# Side-chain changes in a nanobody against TonB

The binder covered a surface of the energy transducer TonB, from Erythrobacter sp. EC-HK427, made up of exposed strand edges, neighboring helices and loops, and the end of the chain.

Target sequence: MASPLDTQSLATRIIGSYPSQAMRAGQEGTVGVQVTISTTGSVTRCVVTSSSGYPILDAAACDVMERHAVFAPARNRAGDPVEGLFSTSVTYALD

Starting nanobody (125 residues): EVQLVESGGGLVQPGGSLRLSCAASGVTFGSYYVGWFRQAPGKGREFVATHRRSRYGDRTNYADSVKGRFTISRDNAGNSVYLQMNSLRAEDTAVYYCLFTERSGGRATLTNPYWGQGTQVTVSS

Folding the sequences together gives this model.
Amino acid sequence: MASPLDTQSLATRIIGSYPSQAMRAGQEGTVGVQVTISTTGSVTRCVVTSSSGYPILDAAACDVMERHAVFAPARNRAGDPVEGLFSTSVTYALD
Amino acid sequence: EVQLVESGGGLVQPGGSLRLSCAASGVTFGSYYVGWFRQAPGKGREFVATHRRSRYGDRTNYADSVKGRFTISRDNAGNSVYLQMNSLRAEDTAVYYCLFTERSGGRATLTNPYWGQGTQVTVSS
Repeated sequence: MASPLDTQSLATRIIGSYPSQAMRAGQEGTVGVQVTISTTGSVTRCVVTSSSGYPILDAAACDVMERHAVFAPARNRAGDPVEGLFSTSVTYALD
Repeated sequence: EVQLVESGGGLVQPGGSLRLSCAASGVTFGSYYVGWFRQAPGKGREFVATHRRSRYGDRTNYADSVKGRFTISRDNAGNSVYLQMNSLRAEDTAVYYCLFTERSGGRATLTNPYWGQGTQVTVSS
């Protein structure tokens, strides 16, 4: 199973991913995503599995995962790295 | 050990009403977001309504397609959330899921939401 690495750096990048236009418009929500992780641990594809209702937030969540998320790759029973899937959510909320 | 159980779905005619309930166990309901999502056949899961507590009071958001027809609420004792659905239309047909997302430490975070197993709502004449 692929697992996230360097989660503090990713957390910082996710904070920065909240689009300014969405914040000004009062838009918030949770975006469910599924990412494809290569054998080297990079994200090669992101799909929105659960829309926040705001395309700008949905796009921001996948963009930050594609640009900045790094994973330990999935491994088969022999220990070889294989392509994997990881599901998570990004929650955007105004205070 | 966290469980969310939706109920209240069913078959209803256009213009009718349903009230969905979501009961939570194994979780403290002071969480940052609770909400309802729905998934029609062949489509992705989409936001319907959310409720969160903040230091400035409670906040709700609704998808534009349901504003004025649907109302999210939660009970004062804390472990249930509801969706009152009025003036139902055929396009509201979907499996409705309850979501619980743990309290966020900032305005954008990775979260690990809990989902119920869903309740079917069918709007058909």

Nothing was measured in the laboratory: all structures and outcomes were computed. Residues are numbered sequentially along each chain, not by an antibody scheme.

In the starting model, the binder's CDR3 loop paired with the target strand running from Ser89 to Ala93. The binder's framework met a second strand around target Ser51, and CDR2 lay by target Glu28 and the chain's end. Each variant was made from the running best, initially the starting design.

## Tyr32 to Phe and Tyr56 to Trp

Binder Tyr32, in CDR1, had no lasting target contact, while Tyr56, in CDR2, rested against target Asp95. This variant was predicted to engage the target less strongly than the running best did. It could not be placed reliably on the target, so the loss could not be assigned to either the missing hydroxyl or the larger ring.

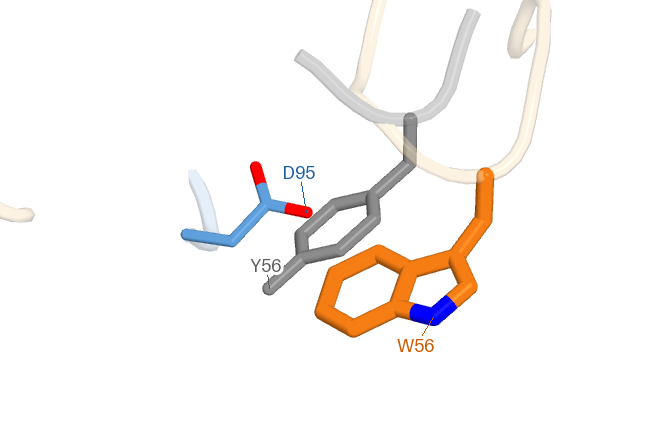
Tyr56 to Trp beside target Asp95, with the old side chain in gray, the new one in orange and target residues in blue. In every panel, a dashed line is a polar contact in that particular model; the text goes by what most predictions agree on, which may be fewer bonds.

## Leu99 to Val

Binder Leu99, at the base of CDR3, only grazed target Thr30. Introducing valine impaired predicted binding. No dependable pose emerged, and so marginal a contact did not explain the loss, although the shorter side chain may have supported the loop less well.

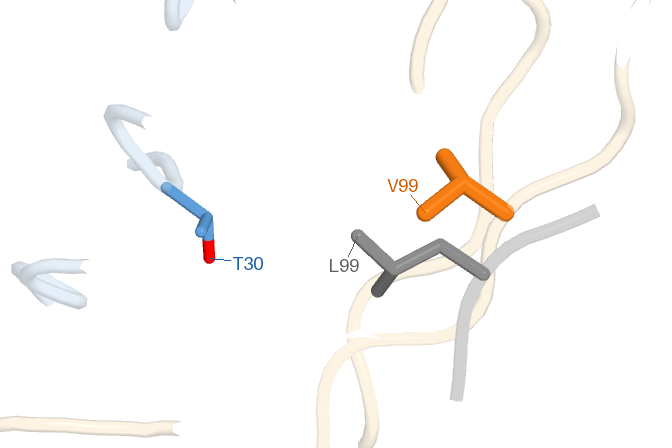
Leu99 to Val, shown with target Thr30.

## Leu110 to Phe

Binder Leu110, in CDR3, nestled against target Leu10, Ile14 and Thr88, between helix and strand. Carrying phenylalanine, the binder was expected to be far weaker than the running best. Its position on the target was uncertain. The rigid ring probably did not fit a space that suited a smaller, branched side chain.

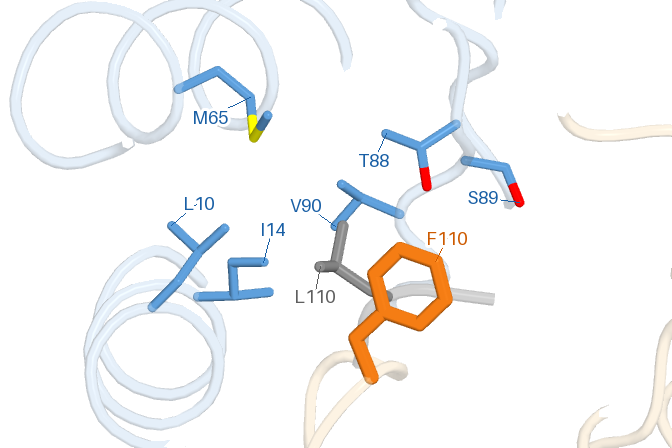
Leu110 to Phe among target Leu10, Ile14, Met65, Thr88, Ser89 and Val90.

## Thr109 to Ala

Binder Thr109, in CDR3, formed a main-chain hydrogen bond with target Thr91. With the running best as the baseline, alanine raised predicted affinity, and this variant became the running best. The bond, which needs no particular side chain, persisted. No new contact explained the gain, though a smaller residue may have let the strands settle together more easily.

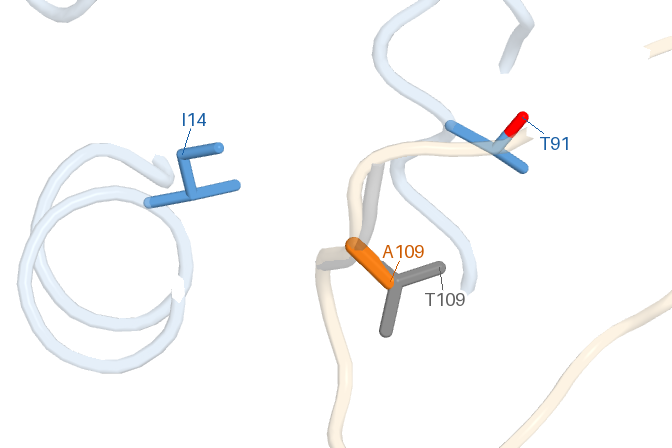
Thr109 to Ala near target Ile14 and Thr91.

## Arg52 to Tyr

Binder Arg52, in CDR2, formed a salt bridge with target Glu28, touched Ala93 and hydrogen-bonded to the backbone of Leu94. The tyrosine form was predicted to grip the target far less tightly. No trustworthy pose was obtained. A neutral ring cannot supply arginine's positive charge, which this acidic patch appeared to favor.

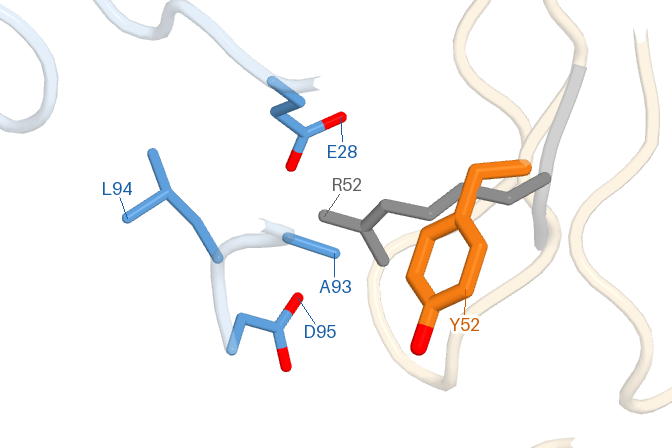
Arg52 to Tyr, overlaid on the earlier design's pose, with target Glu28, Ala93, Leu94 and Asp95.

## Tyr33 to Ile

Binder Tyr33, in CDR1, lay against target Gly29. With isoleucine, the modelled grip on the target tightened, and the change was carried forward. Ile33 only brushed target Thr91 and Ala93. Elsewhere, binder Arg103 gained a hydrogen bond to the backbone of target Leu94, while binder Leu110 lost contact with target Leu10. Removing the ring may have given CDR3 room to adjust.

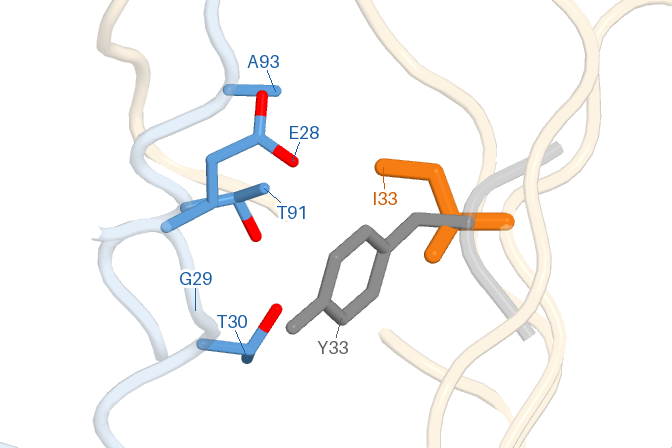
Tyr33 to Ile with target Glu28, Gly29, Thr30, Thr91 and Ala93.

## Ala109 to Thr and Thr111 to His

Binder Ala109 paired through its backbone with target Thr91. Binder Thr111 paired likewise with target Ser89, and also packed against and hydrogen-bonded to Thr91. The variant was predicted to engage the target far less strongly than the running best did, and it had no reliable pose. Restoring Thr109 undid an earlier gain, and a bulky histidine may have disrupted the strand pairing, but the two effects were not separated.

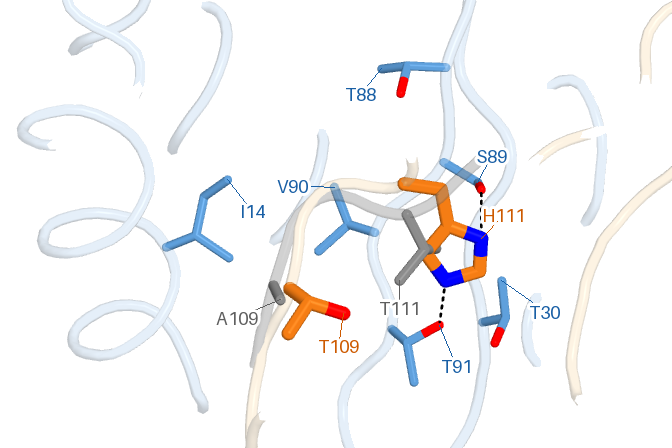
Thr111 to His and Ala109 to Thr beside target Ile14, Thr30 and the strand from Thr88 to Thr91.

## Gly106 to Gln

Binder Gly106, in CDR3, made only glancing contact with target Ala93. Introducing glutamine improved predicted binding, giving a new running best. Gln106 leaned on target Ile15, while binder Arg103 lost a hydrogen bond to the backbone of target Ala93. The longer side chain probably helped by covering nonpolar helix surface that glycine could not reach.

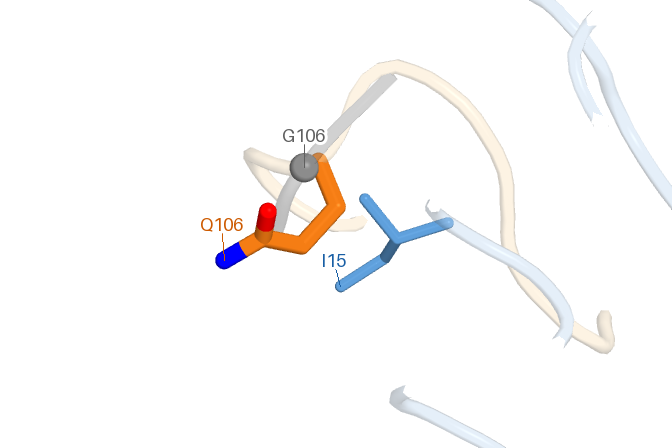
Gly106 to Gln beside target Ile15.

## Thr101 to Val

Binder Thr101, in CDR3, sat just within reach of target Thr30 and Thr91. Carrying valine, the binder was expected to bind about as well as the running best, and the change was not kept. Valine, similar in shape, made the same faint contacts, suggesting that the hydroxyl contributed little.

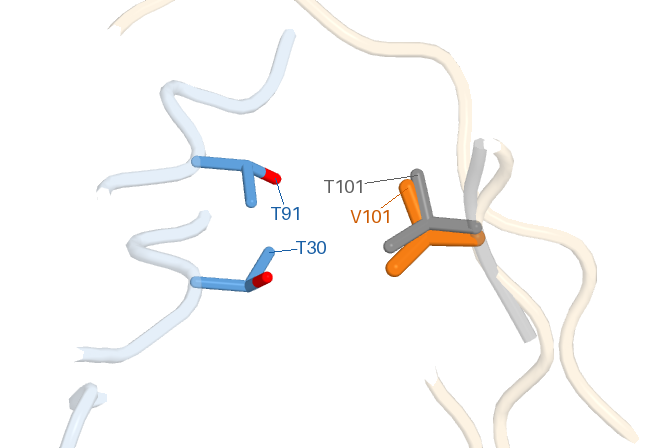
Thr101 to Val near target Thr30 and Thr91.

## Gly30 to Ser

Binder Gly30, in CDR1, had no persistent contact with the target. Serine kept predicted affinity near that of the running best, which stayed unchanged. Ser30 also remained clear of the target, consistent with a position outside the interface.

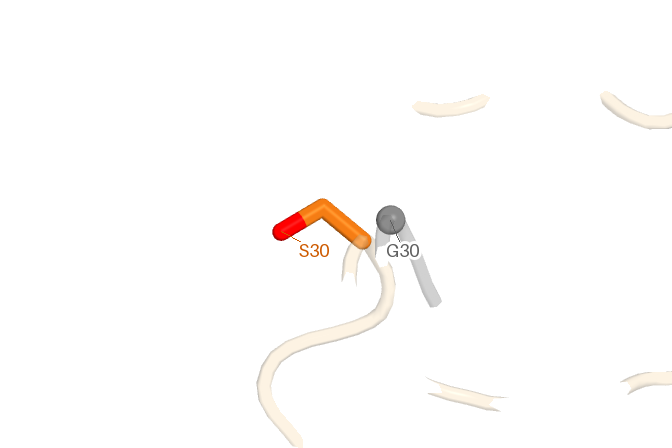
Gly30 to Ser, with no target residue close enough to be drawn.

## Arg52 to Phe

Binder Arg52 now formed salt bridges with both target Glu28 and Asp95, and still bonded to the Leu94 backbone. The phenylalanine form was predicted to grip the target less tightly. Phe52 merely rested on Glu28. The framework also shifted: binder Arg45 and Phe47 lost their backbone bonds to target Ser51, Phe37 replaced Arg45 against target Ser50, and binder Asn61 met target Tyr54. As with tyrosine, the missing charge was a likely cause.

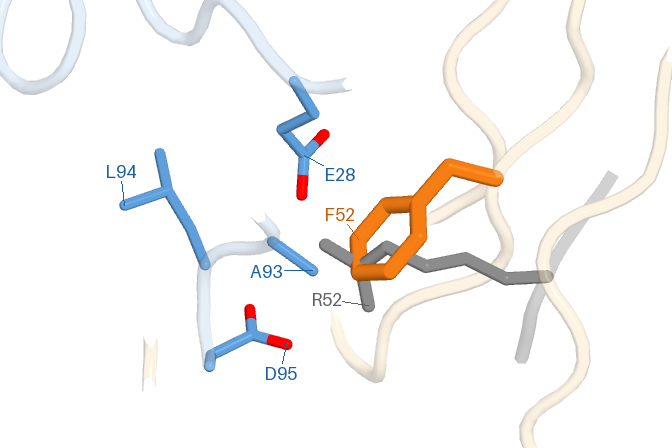
Arg52 to Phe with target Glu28, Ala93, Leu94 and Asp95.

## Arg59 to Ala

Binder Arg59, in CDR2, also formed a salt bridge with target Glu28. With alanine, the modelled grip loosened. Ala59 no longer reached the target, suggesting that this charge pairing mattered even with Arg52 present.

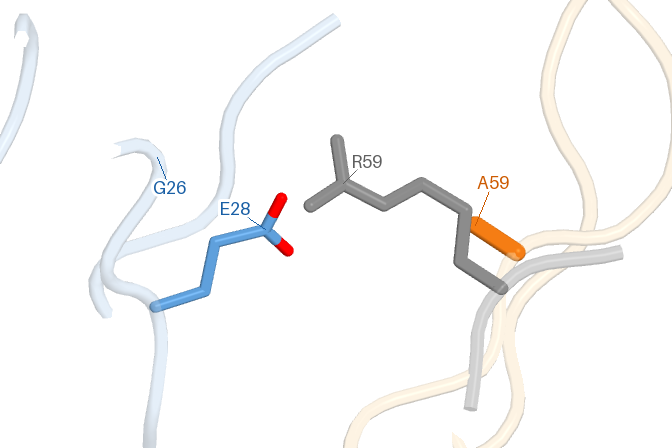
Arg59 to Ala near target Gly26 and Glu28.

## Pro113 to Thr

Binder Pro113, late in CDR3, sat against target Ser89. The threonine variant was predicted to engage the target less strongly than the running best did. Thr113 hydrogen-bonded to Ser89, binder Asn61 bonded to target Tyr54, and binder Phe37 met target Ser50 and Ser51. However, binder Arg45 left Ser50, and both it and Phe47 lost their backbone bonds to Ser51. Proline's rigidity may have helped hold both target strands in contact at once.

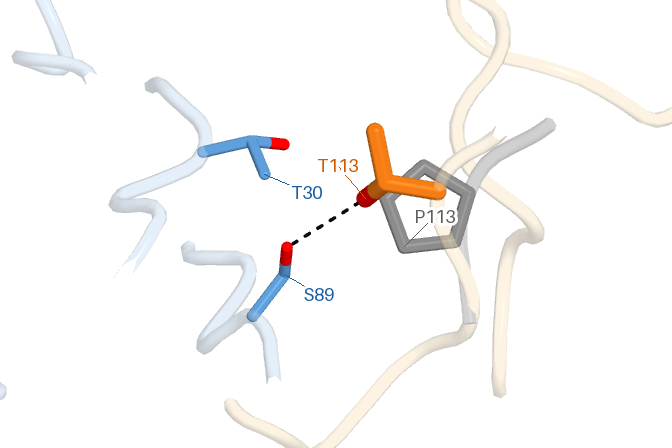
Pro113 to Thr with target Thr30 and Ser89.

## Arg52 to Phe and Leu110 to Arg

Binder Arg52 engaged target Glu28, Leu94 and Asp95, while binder Leu110 rested on target Ile14. Together, the changes severely impaired predicted binding and left the pose undetermined. Phe52 alone had cost less, so Arg110 probably added to the loss by bringing a long, charged side chain to a largely nonpolar site.

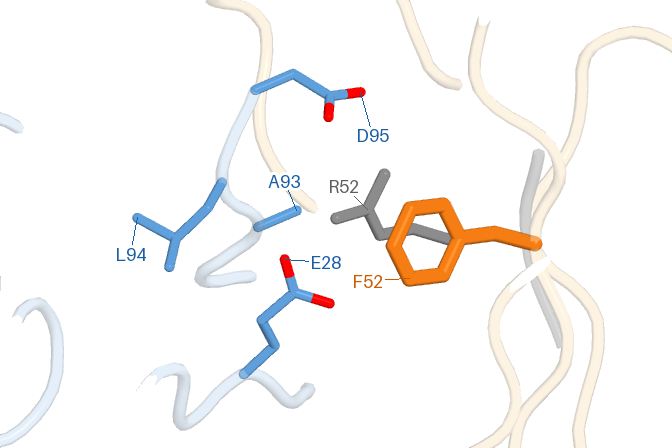
Arg52 to Phe, overlaid on the earlier design's pose, with target Glu28, Ala93, Leu94 and Asp95.

## Ala109 to Ser and Leu110 to His

Binder Ala109 bonded through its backbone to target Thr91, and Leu110 lay against target Ile14. Carrying both changes, the binder was expected to be far weaker than the running best. Ser109 kept the backbone bond. His110 touched and hydrogen-bonded to target Thr88 in place of the Ile14 contact, and binder Asn61 bonded to target Tyr54. Lost nonpolar packing would fit the other results at position 110, but serine's share was unknown.

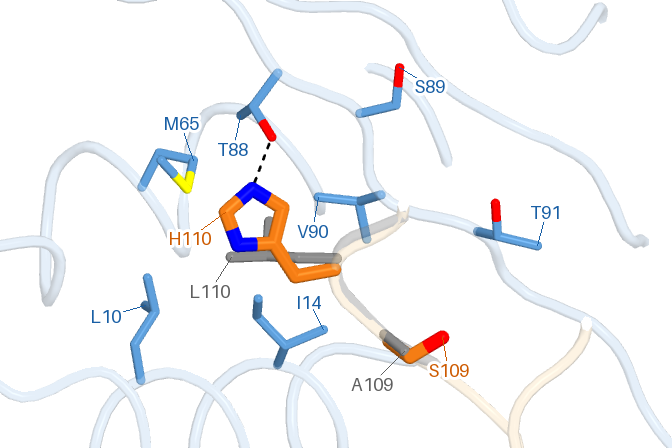
Leu110 to His and Ala109 to Ser with target Leu10, Ile14, Met65 and the strand from Thr88 to Thr91.

## Phe29 to Leu and Thr101 to Val

Binder Phe29, in CDR1, made no regular target contact, and binder Thr101 lightly touched target Thr30 and Thr91. Against the running best, the pair raised predicted affinity, and both changes were kept. Leu29 stayed away from the target, Val101 retained the light contacts, and binder Tyr56 came to rest on target Asp95. Because Val101 alone had been neutral, Leu29 probably contributed, alone or with Val101, perhaps by altering how the loops packed.

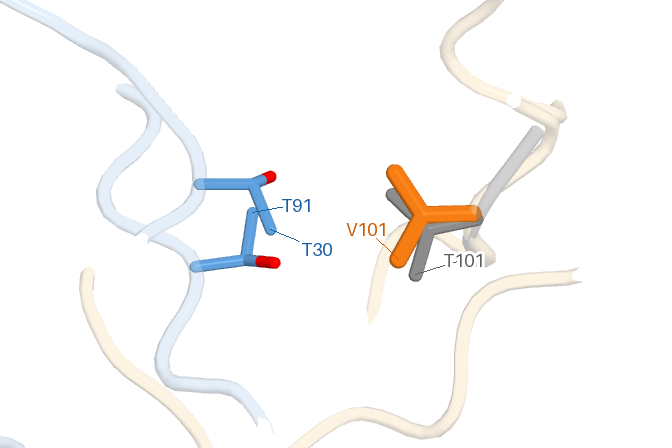
Thr101 to Val, shown with target Thr30 and Thr91.

## The final design

The best design overall carried Phe29 to Leu, Tyr33 to Ile, Thr101 to Val, Gly106 to Gln and Thr109 to Ala. It was predicted to bind far better than the starting design, and its interface was modelled with confidence.

Final sequence: EVQLVESGGGLVQPGGSLRLSCAASGVTLGSYIVGWFRQAPGKGREFVATHRRSRYGDRTNYADSVKGRFTISRDNAGNSVYLQMNSLRAEDTAVYYCLFVERSGQRAALTNPYWGQGTQVTVSS

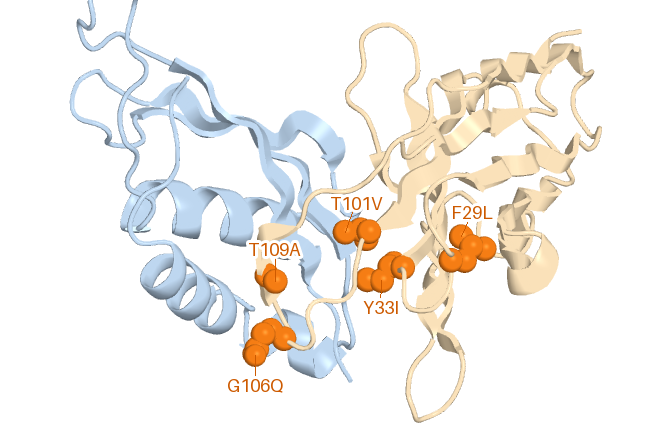
The final complex, with the target in pale blue, the binder in pale orange and side chains that differ from the start as orange spheres.

## What the predictions favored against this target

The predictions favored backbone pairing on two target strands: binder Arg107, Ala109 and Thr111 with target Ala93, Thr91 and Ser89, and binder Arg45 and Phe47 with target Ser51. Alanine was preferred to threonine at binder position 109, and proline to threonine at 113. Threonine at 111 added a further hydrogen bond to target Thr91.

The nonpolar face around target Ile14 suited an aliphatic leucine at binder position 110, and every variant with an aromatic or charged residue there fared far worse. Nearby, binder Gln106 covered target Ile15, Arg107 lay against target Tyr18 and Met23, and Ala108 met target Ile14 and Tyr92.

The acidic patch called for positive charge, with binder Arg52 and Arg59 at target Glu28, and binder Arg103 at target Asp95 in the final model. In CDR1, the favored designs had aliphatic residues at positions 29 and 33, despite little direct contact. The predictions argued against neutralizing binder positions 52 or 59, shortening Leu99, and accepting new polar contacts at the expense of backbone pairing or nonpolar packing.